# Reading an antibody interface on a DUF4362 protein, one edit at a time

Target, a DUF4362 domain-containing protein from Exiguobacterium: MRKRIYLLFGVGILMLAGCASNDYPSEEAIKNGDIVTTPERANVDQFETFLQRVEANKKDTIRITNYTTEGDAILEDITYDGKQFVYSLDSSRDEYCSQADDREKEVCRNMQKKAENEGYVFTLTDCQEGQDHIVFTARPGELSDR

Starting antibody Fv, VH and VL: VH: EVQLEQSGAELMKPGASVKISCKATGYTFKYYNAEWIKQRPGHSLEWIGEINITKGFTYYNEKVKGKVTFTADASSNTAYMQLSSLTSEDSAVYYCARALFVIDYWGQGTTLTVSS VL: DIELTQSPATLSVTPGDSVSLSCRASQSVRNALHWYQQKSHESPRLLIKYTNTLESGIPSRFSGSGSGTDFTLSINSVETEDFGVYFCQQNLSAPQTFGGGTKLDIK

Backbone model:
Amino acid sequence: MRKRIYLLFGVGILMLAGCASNDYPSEEAIKNGDIVTTPERANVDQFETFLQRVEANKKDTIRITNYTTEGDAILEDITYDGKQFVYSLDSSRDEYCSQADDREKEVCRNMQKKAENEGYVFTLTDCQEGQDHIVFTARPGELSDR
Amino acid sequence: EVQLEQSGAELMKPGASVKISCKATGYTFKYYNAEWIKQRPGHSLEWIGEINITKGFTYYNEKVKGKVTFTADASSNTAYMQLSSLTSEDSAVYYCARALFVIDYWGQGTTLTVSS
Amino acid sequence: DIELTQSPATLSVTPGDSVSLSCRASQSVRNALHWYQQKSHESPRLLIKYTNTLESGIPSRFSGSGSGTDFTLSINSVETEDFGVYFCQQNLSAPQTFGGGTKLDIK
């Protein structure tokens, strides 16, 4: 029986309104359902749910949130629209200014899974700006993919 | 075969700066973080911090904030650590290492000696 | 910072003895506790990852156990090649930290 993976809500792109707080502590991110890998891993099973929805050609959105030494959040949003991926990176701990969308979004047409060091590396490829994006690394046993 | 080849030993004067290189071969460099570790003679290992190779994100041990800077060149498979304002407390062996999930391969170490 | 305390500091054994090395964390590191061996004039070598997973190429006489705050590295039937210093390390929470080491001396 496949393990049920926590499913993130979302059709379409979640826009972070202007004045996004620089204070986005990991406890809040975890409660919101973000996947967190640094400094501590949480909600990583949600990545498998996302993969299952992509395989089923169903729309889904995930957020992967990581933290610097200073505690500033780095947010990566990945939306699958049923055909392709929309990737955005928000490292805007610079200012809270009122820009409703201070993140650049990039379309990538594929996601590759590669076995590495007894786990897996997931990379968005065939991206508009020509650069691949490594978005998630799954530790051994974190995915139920036989 | 995985190899991390570090630059050679350095003899430096107090107040100078030094840059240690770590060239990776035998694996997909961009998949791993580059890790830096300090070991003074007869002491334990001290984690200095890490750099994500492709995104350039760094995480420094607070104890070395302002002392070290990490950079990486993904096209040459080389990570760098710069130490500034050297003192005798910086005399140590410095290791680079790789980590995807855990530090699993280490460079040979670079001995730094700071003396007047 | 999560502090790791290793005991004993030094352990002298005869080849063939079985030994256990202790590592205690100041707070839970769950299973994110790893063991390294450092022989004289060498770089550290990963032995055990995530408490009890043996790294490829490491002899099966090495094993790890524990959880949370208390961890043990065990060596069944120590061989002369096993002498050196053993470090535990946690990577659950940044900054990553190492224990002070246990020196294993062969009599």

The structures and rankings below all come from a model's computed view of the interface; nothing here has been measured in a lab. Antibody residues are numbered sequentially along each chain.

The site on the target is a patch of strands edged by loops. The strands offer greasy residues (I74, L89, V121, I134, V135) alongside charged ones (E76, K114, E116). The loops add T38 to R41, N117, E118, R139 and P140. In the starting design, VH covers most of the strands, while VL sits near E118 and R139.

## CDR-H1 and CDR-H3 over the strands

Can the middle of CDR-H1 be polar rather than aromatic? This variant makes two edits to the starting design, VH Y31Q and, in CDR-L3, VL L92P.

Result: it ranks far lower, so the start remains the current lead. In the lead, Y31 lies across the target's K114, E116, V121 and I134, while L92 only grazes P39 and E40. The variant's pose is too uncertain to read contacts from. Losing the broad ring of Y31 may matter, but the two edits are not separated.

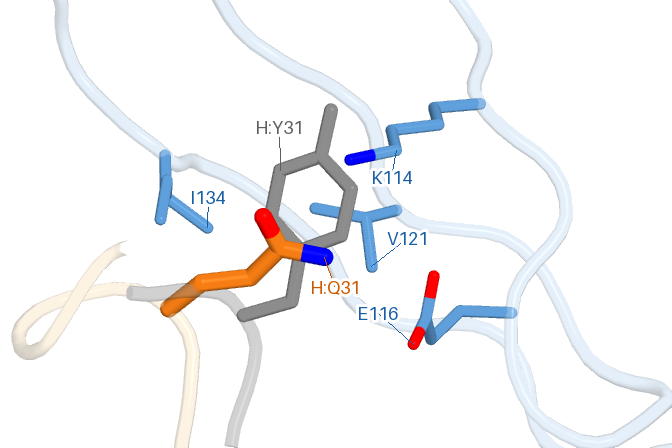
Close-up of VH Y31Q with target residues K114, E116, V121 and I134; the old side chain is gray, the new one orange and the target blue. These views use one predicted model apiece and draw its polar contacts as dashes; a bond that most other predictions lack is treated as absent in the text.

What if the tip of CDR-H3 carries a positive charge? The edit is VH F101K.

Result: computed binding goes down by a wide margin, and the lead stays put. F101 nestles among the target's G119, T137, A138, R139 and P140. K101 has no reliably predicted placement. A plausible reason is that lysine gives up the aromatic ring and brings a positive charge close to R139, which is also positive.

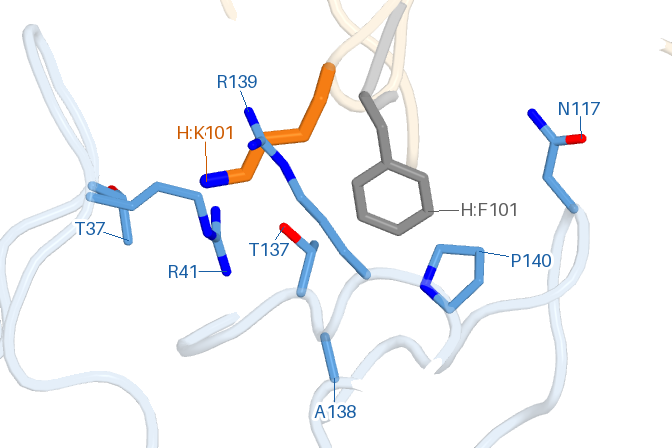
Close-up of VH F101K, laid onto the earlier design's pose, with target residues T37, R41, N117, T137, A138, R139 and P140.

## CDR-L3, CDR-H3 and the loop around R139

Does an acid suit CDR-L3 better than its neutral cousin? The edit is VL N91D, nearly identical in size.

Result: this is a far better predicted binder, and it becomes the current lead. N91 has no steady partner on the target, and D91 makes only slight contact with R139. Elsewhere, VH Y32 now touches N117, VH K65 reaches E70, and the backbone of VH L100 hydrogen-bonds to N117. A negative charge near R139 is probably welcome, though such light contact does not fully explain so large a gain.

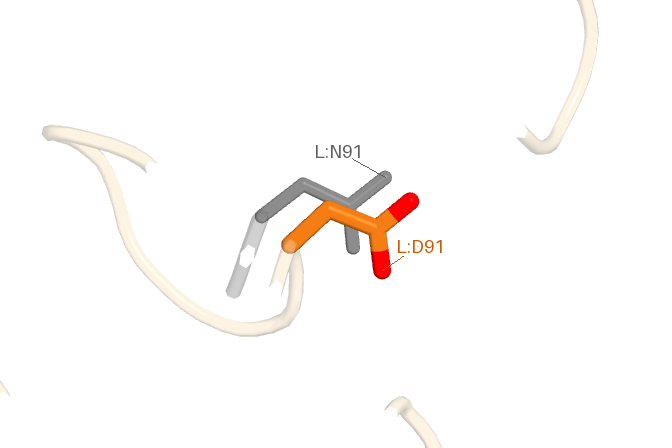
Close-up of VL N91D, where no target residue is close enough to be drawn.

Can CDR-H3 trade a base and a greasy residue for polar and acidic ones? This variant combines VH R98N and VH L100E.

Result: it ranks far lower and is not carried forward. In the lead, L100 rests against the target's E116, N117 and T137, and R98 has a faint contact with N117. Neither new residue is placed with confidence. L100E would set an acid beside E116, where like charges should repel, but R98N could also contribute.

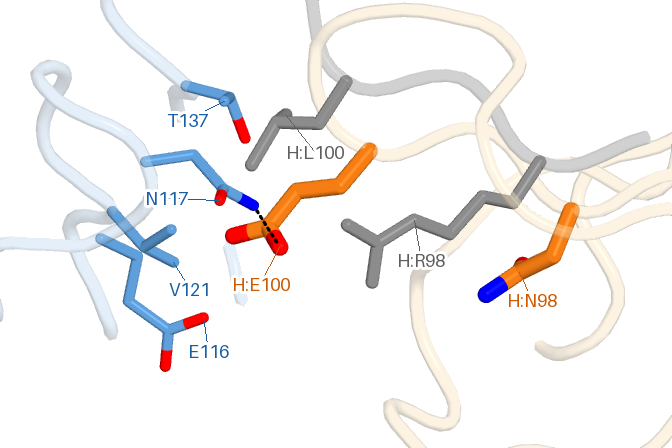
Close-up of VH L100E and R98N with target residues E116, N117, V121 and T137.

Do two small valines work at the edges of the site? The edits are VH T58V in CDR-H2 and VL Y50V in CDR-L2.

Result: the pair is a poorer predicted binder, and the lead is kept. V58 keeps the light touch on T68 and T69 that T58 had, whereas V50 loses Y50's slight contact with R139. VL D91 gains a salt bridge with R139, yet VH Y32 and L100 let go of N117. The smaller side chain at VL 50 may leave R139 less covered, but the edits were not tried apart.

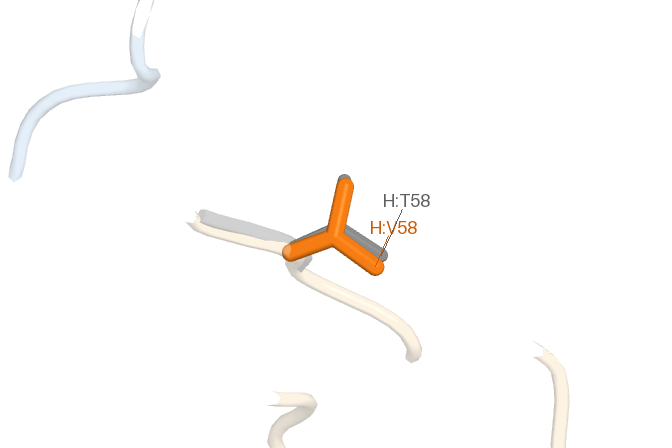
Close-up of VH T58V, where no target residue is close enough to be drawn.

## The polar and aromatic anchors of VH

How much does the acid at the end of CDR-H3 matter? The edit is VH D104S.

Result: computed binding goes down sharply, so the lead is unchanged. D104 hydrogen-bonds to the target's N117; S104 merely brushes it. Serine is shorter and uncharged, which probably explains the lost bond.

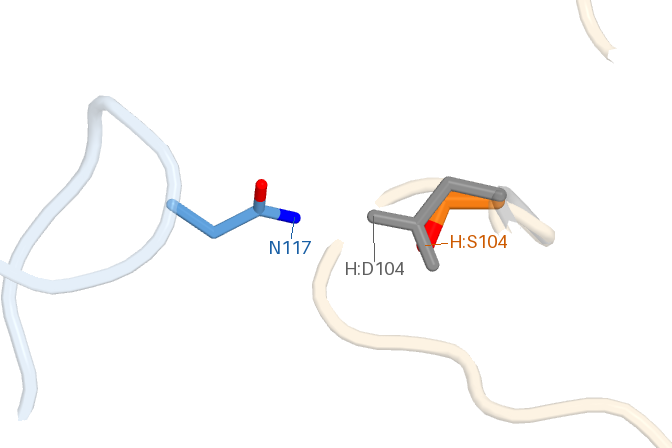
Close-up of VH D104S with target residue N117.

Can two tyrosines become charged residues? This variant carries VH Y32E in CDR-H1 and VH Y59K in CDR-H2.

Result: it is a far poorer predicted binder and is set aside. Y32 hydrogen-bonds to E116 and also touches N117, while Y59 spreads over T38, P39, Y67, T68 and T69. The model is unsure where either replacement goes. An acid facing E116 should be repelled, though losing the ring of Y59 could be just as costly.

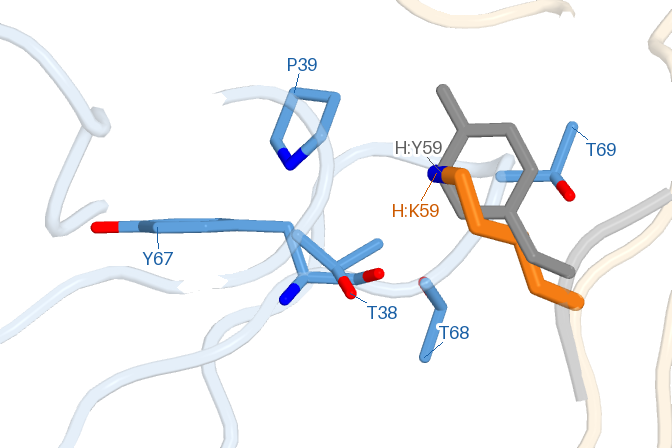
Close-up of VH Y59K, laid onto the earlier design's pose, with target residues T38, P39, Y67, T68 and T69.

Would a neutral polar residue serve at the tip of CDR-H3? The edit is VH F101Q, at the position already tried as lysine.

Result: it ranks far lower, and the lead stands. Q101 hydrogen-bonds to the backbone of N117 and still meets R139 and P140, but F101's contacts with G119, T137 and A138 are gone. VL D91 even gains a salt bridge with R139. With both lysine and glutamine ranked far lower, the missing aromatic ring is the likeliest common cause.

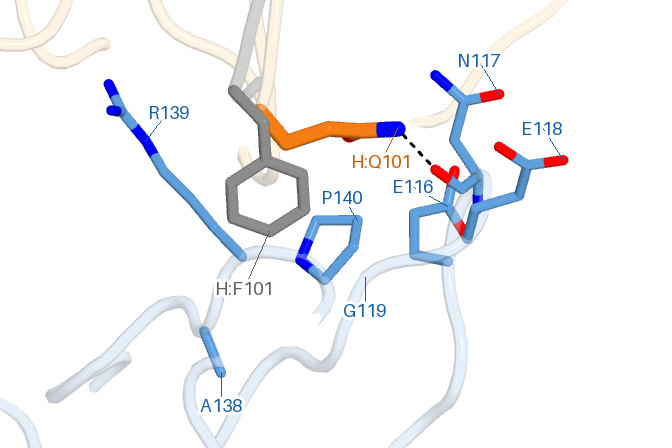
Close-up of VH F101Q with target residues E116, N117, E118, G119, A138, R139 and P140.

## CDR-H2 near I134 and CDR-L3 near P39

Does removing one methyl group in CDR-H2 change anything? The edit is VH T54S.

Result: computed binding goes up, and this variant becomes the current lead. T54 only skims I134, while S54 settles against it. The smaller side chain may allow a closer fit. There is a cost elsewhere, as VL A94 loses its contact and backbone hydrogen bond with P39.

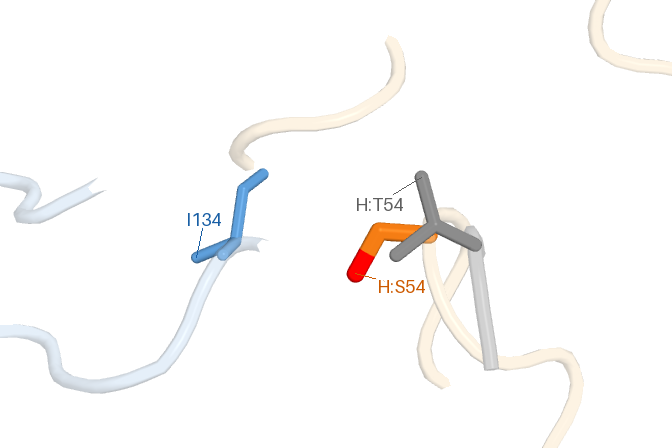
Close-up of VH T54S with target residue I134.

Can a longer side chain help at the end of CDR-L3? The edit is VL A94K.

Result: it ranks higher and takes over as the current lead. A94 scarcely meets P39, but K94 lies along T38 and P39, with a backbone-to-backbone hydrogen bond to P39. VL D91 also gains a salt bridge with R139, while VH L100 loses its backbone bond to N117. Lysine's length is the likely benefit, since no acidic partner for its charge is seen.

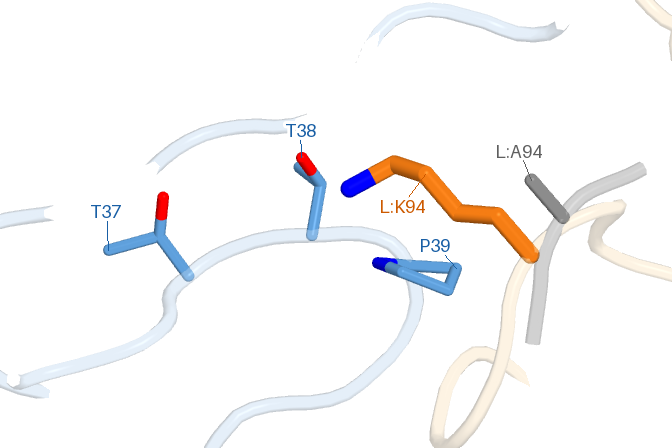
Close-up of VL A94K with target residues T37, T38 and P39.

## The light-chain rim and CDR-H1

Is a base better than a greasy residue beside E40? The edit is VL L92K, in CDR-L3.

Result: computed binding is about level, so the lead is retained. Both residues rest against E40, and K92 adds a salt bridge. The new charge pair may be offset by the cost of pulling both charges out of water.

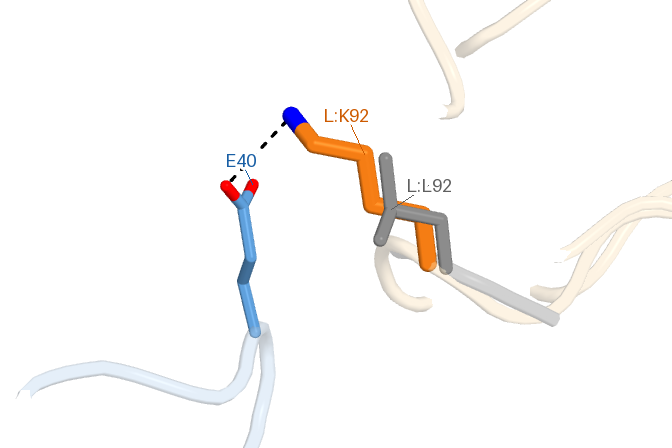
Close-up of VL L92K with target residue E40.

Does the neighboring position prefer a greasy side chain? The edit is VL S93V.

Result: the variant ranks about the same and does not replace the lead. Serine and valine both touch E40, and VL L92 loses its own contact there. Valine's greasy surface probably gains little next to a charged residue.

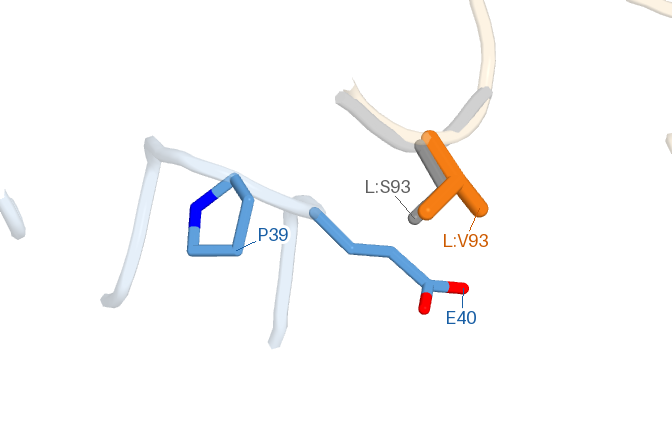
Close-up of VL S93V with target residues P39 and E40.

Does Y31 need its hydroxyl? The edit is VH Y31F, which keeps the ring.

Result: predicted binding barely moves, and the lead holds. F31 meets the same four residues as Y31: K114, E116, V121 and I134. The hydroxyl had no hydrogen bond to the target, which fits the small effect, although VH S54 loses its contact with I134.

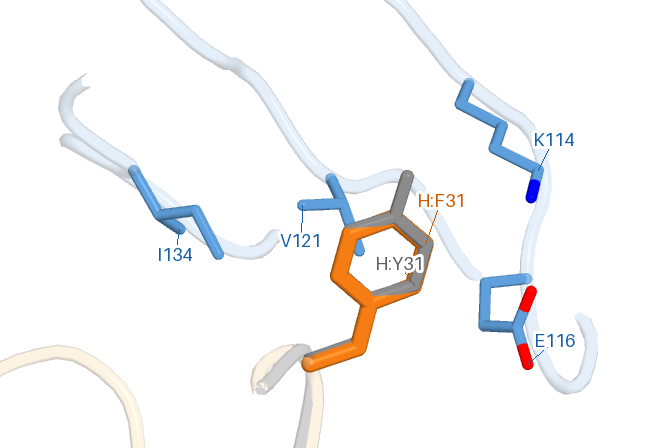
Close-up of VH Y31F with target residues K114, E116, V121 and I134.

What if L92K returns with a larger residue in CDR-L1? This variant pairs VL A32L with VL L92K.

Result: it is a better predicted binder and becomes the current lead. A32 had no steady partner, whereas L32 lies against R139, and K92 again forms its salt bridge with E40. VL Y50 gains a hydrogen bond to R139, and VH K55 gains one to the backbone of V135. Because L92K alone was level, the gain points to A32L or to the pairing; A32L was not tried alone.

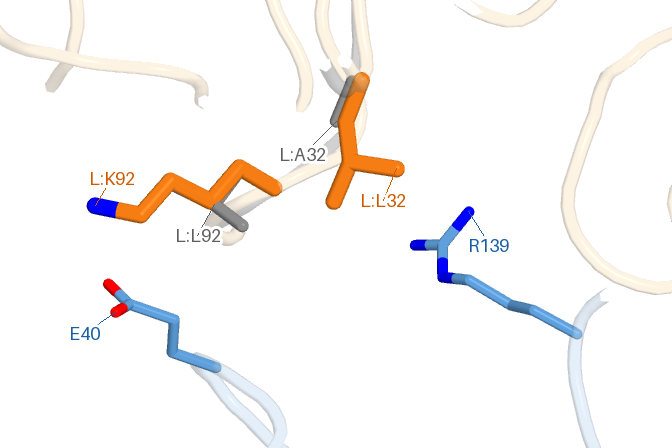
Close-up of VL L92K and A32L with target residues E40 and R139.

## The finished interface

That last variant is the overall best, ranked far above the start. It carries VH T54S and VL A32L, N91D, L92K and A94K.

Final design, VH and VL: VH: EVQLEQSGAELMKPGASVKISCKATGYTFKYYNAEWIKQRPGHSLEWIGEINISKGFTYYNEKVKGKVTFTADASSNTAYMQLSSLTSEDSAVYYCARALFVIDYWGQGTTLTVSS VL: DIELTQSPATLSVTPGDSVSLSCRASQSVRNLLHWYQQKSHESPRLLIKYTNTLESGIPSRFSGSGSGTDFTLSINSVETEDFGVYFCQQDKSKPQTFGGGTKLDIK

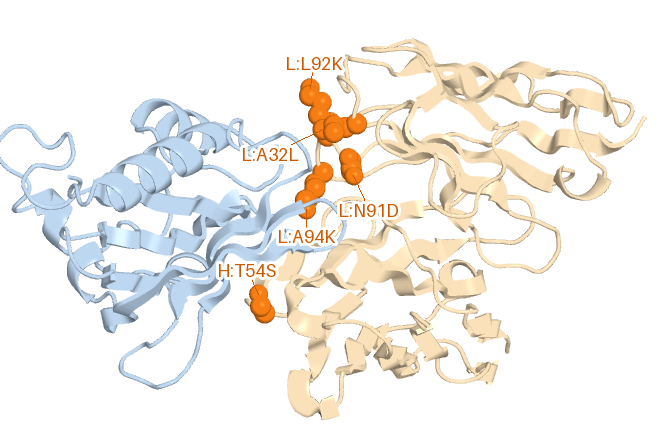
The whole final complex, with the target pale blue, the binder pale orange and the side chains changed from the start shown as orange spheres.

## What this target wants from a binder

The predictions favor an aromatic, greasy VH center. Position 101 needs its phenylalanine over T137, A138 and R139, since both polar replacements fare far worse. Position 31 accepts tyrosine or phenylalanine; glutamine looks unwise, though it was tried only alongside L92P. Keeping Y32, Y59 and L100 is prudent, with the caution that each was changed only in a pair.

Polar contacts matter where they have a partner. D104 should stay an acid to hold N117. K55 pairs with E76 and VL K49 with E118, but neither was tested by an edit.

On VL, the predictions favor an acid at 91 near R139 and a long lysine at 94 along T38 and P39. Leucine at 32 looks promising against R139, without proof of its separate effect. Position 92 takes leucine or lysine about equally, and 93 takes serine or valine. In CDR-H2, a small serine at 54 suits I134.

What to avoid is losing the ring at VH 101 or shortening D104. New acids facing E116 also look risky, though that evidence comes only from paired edits.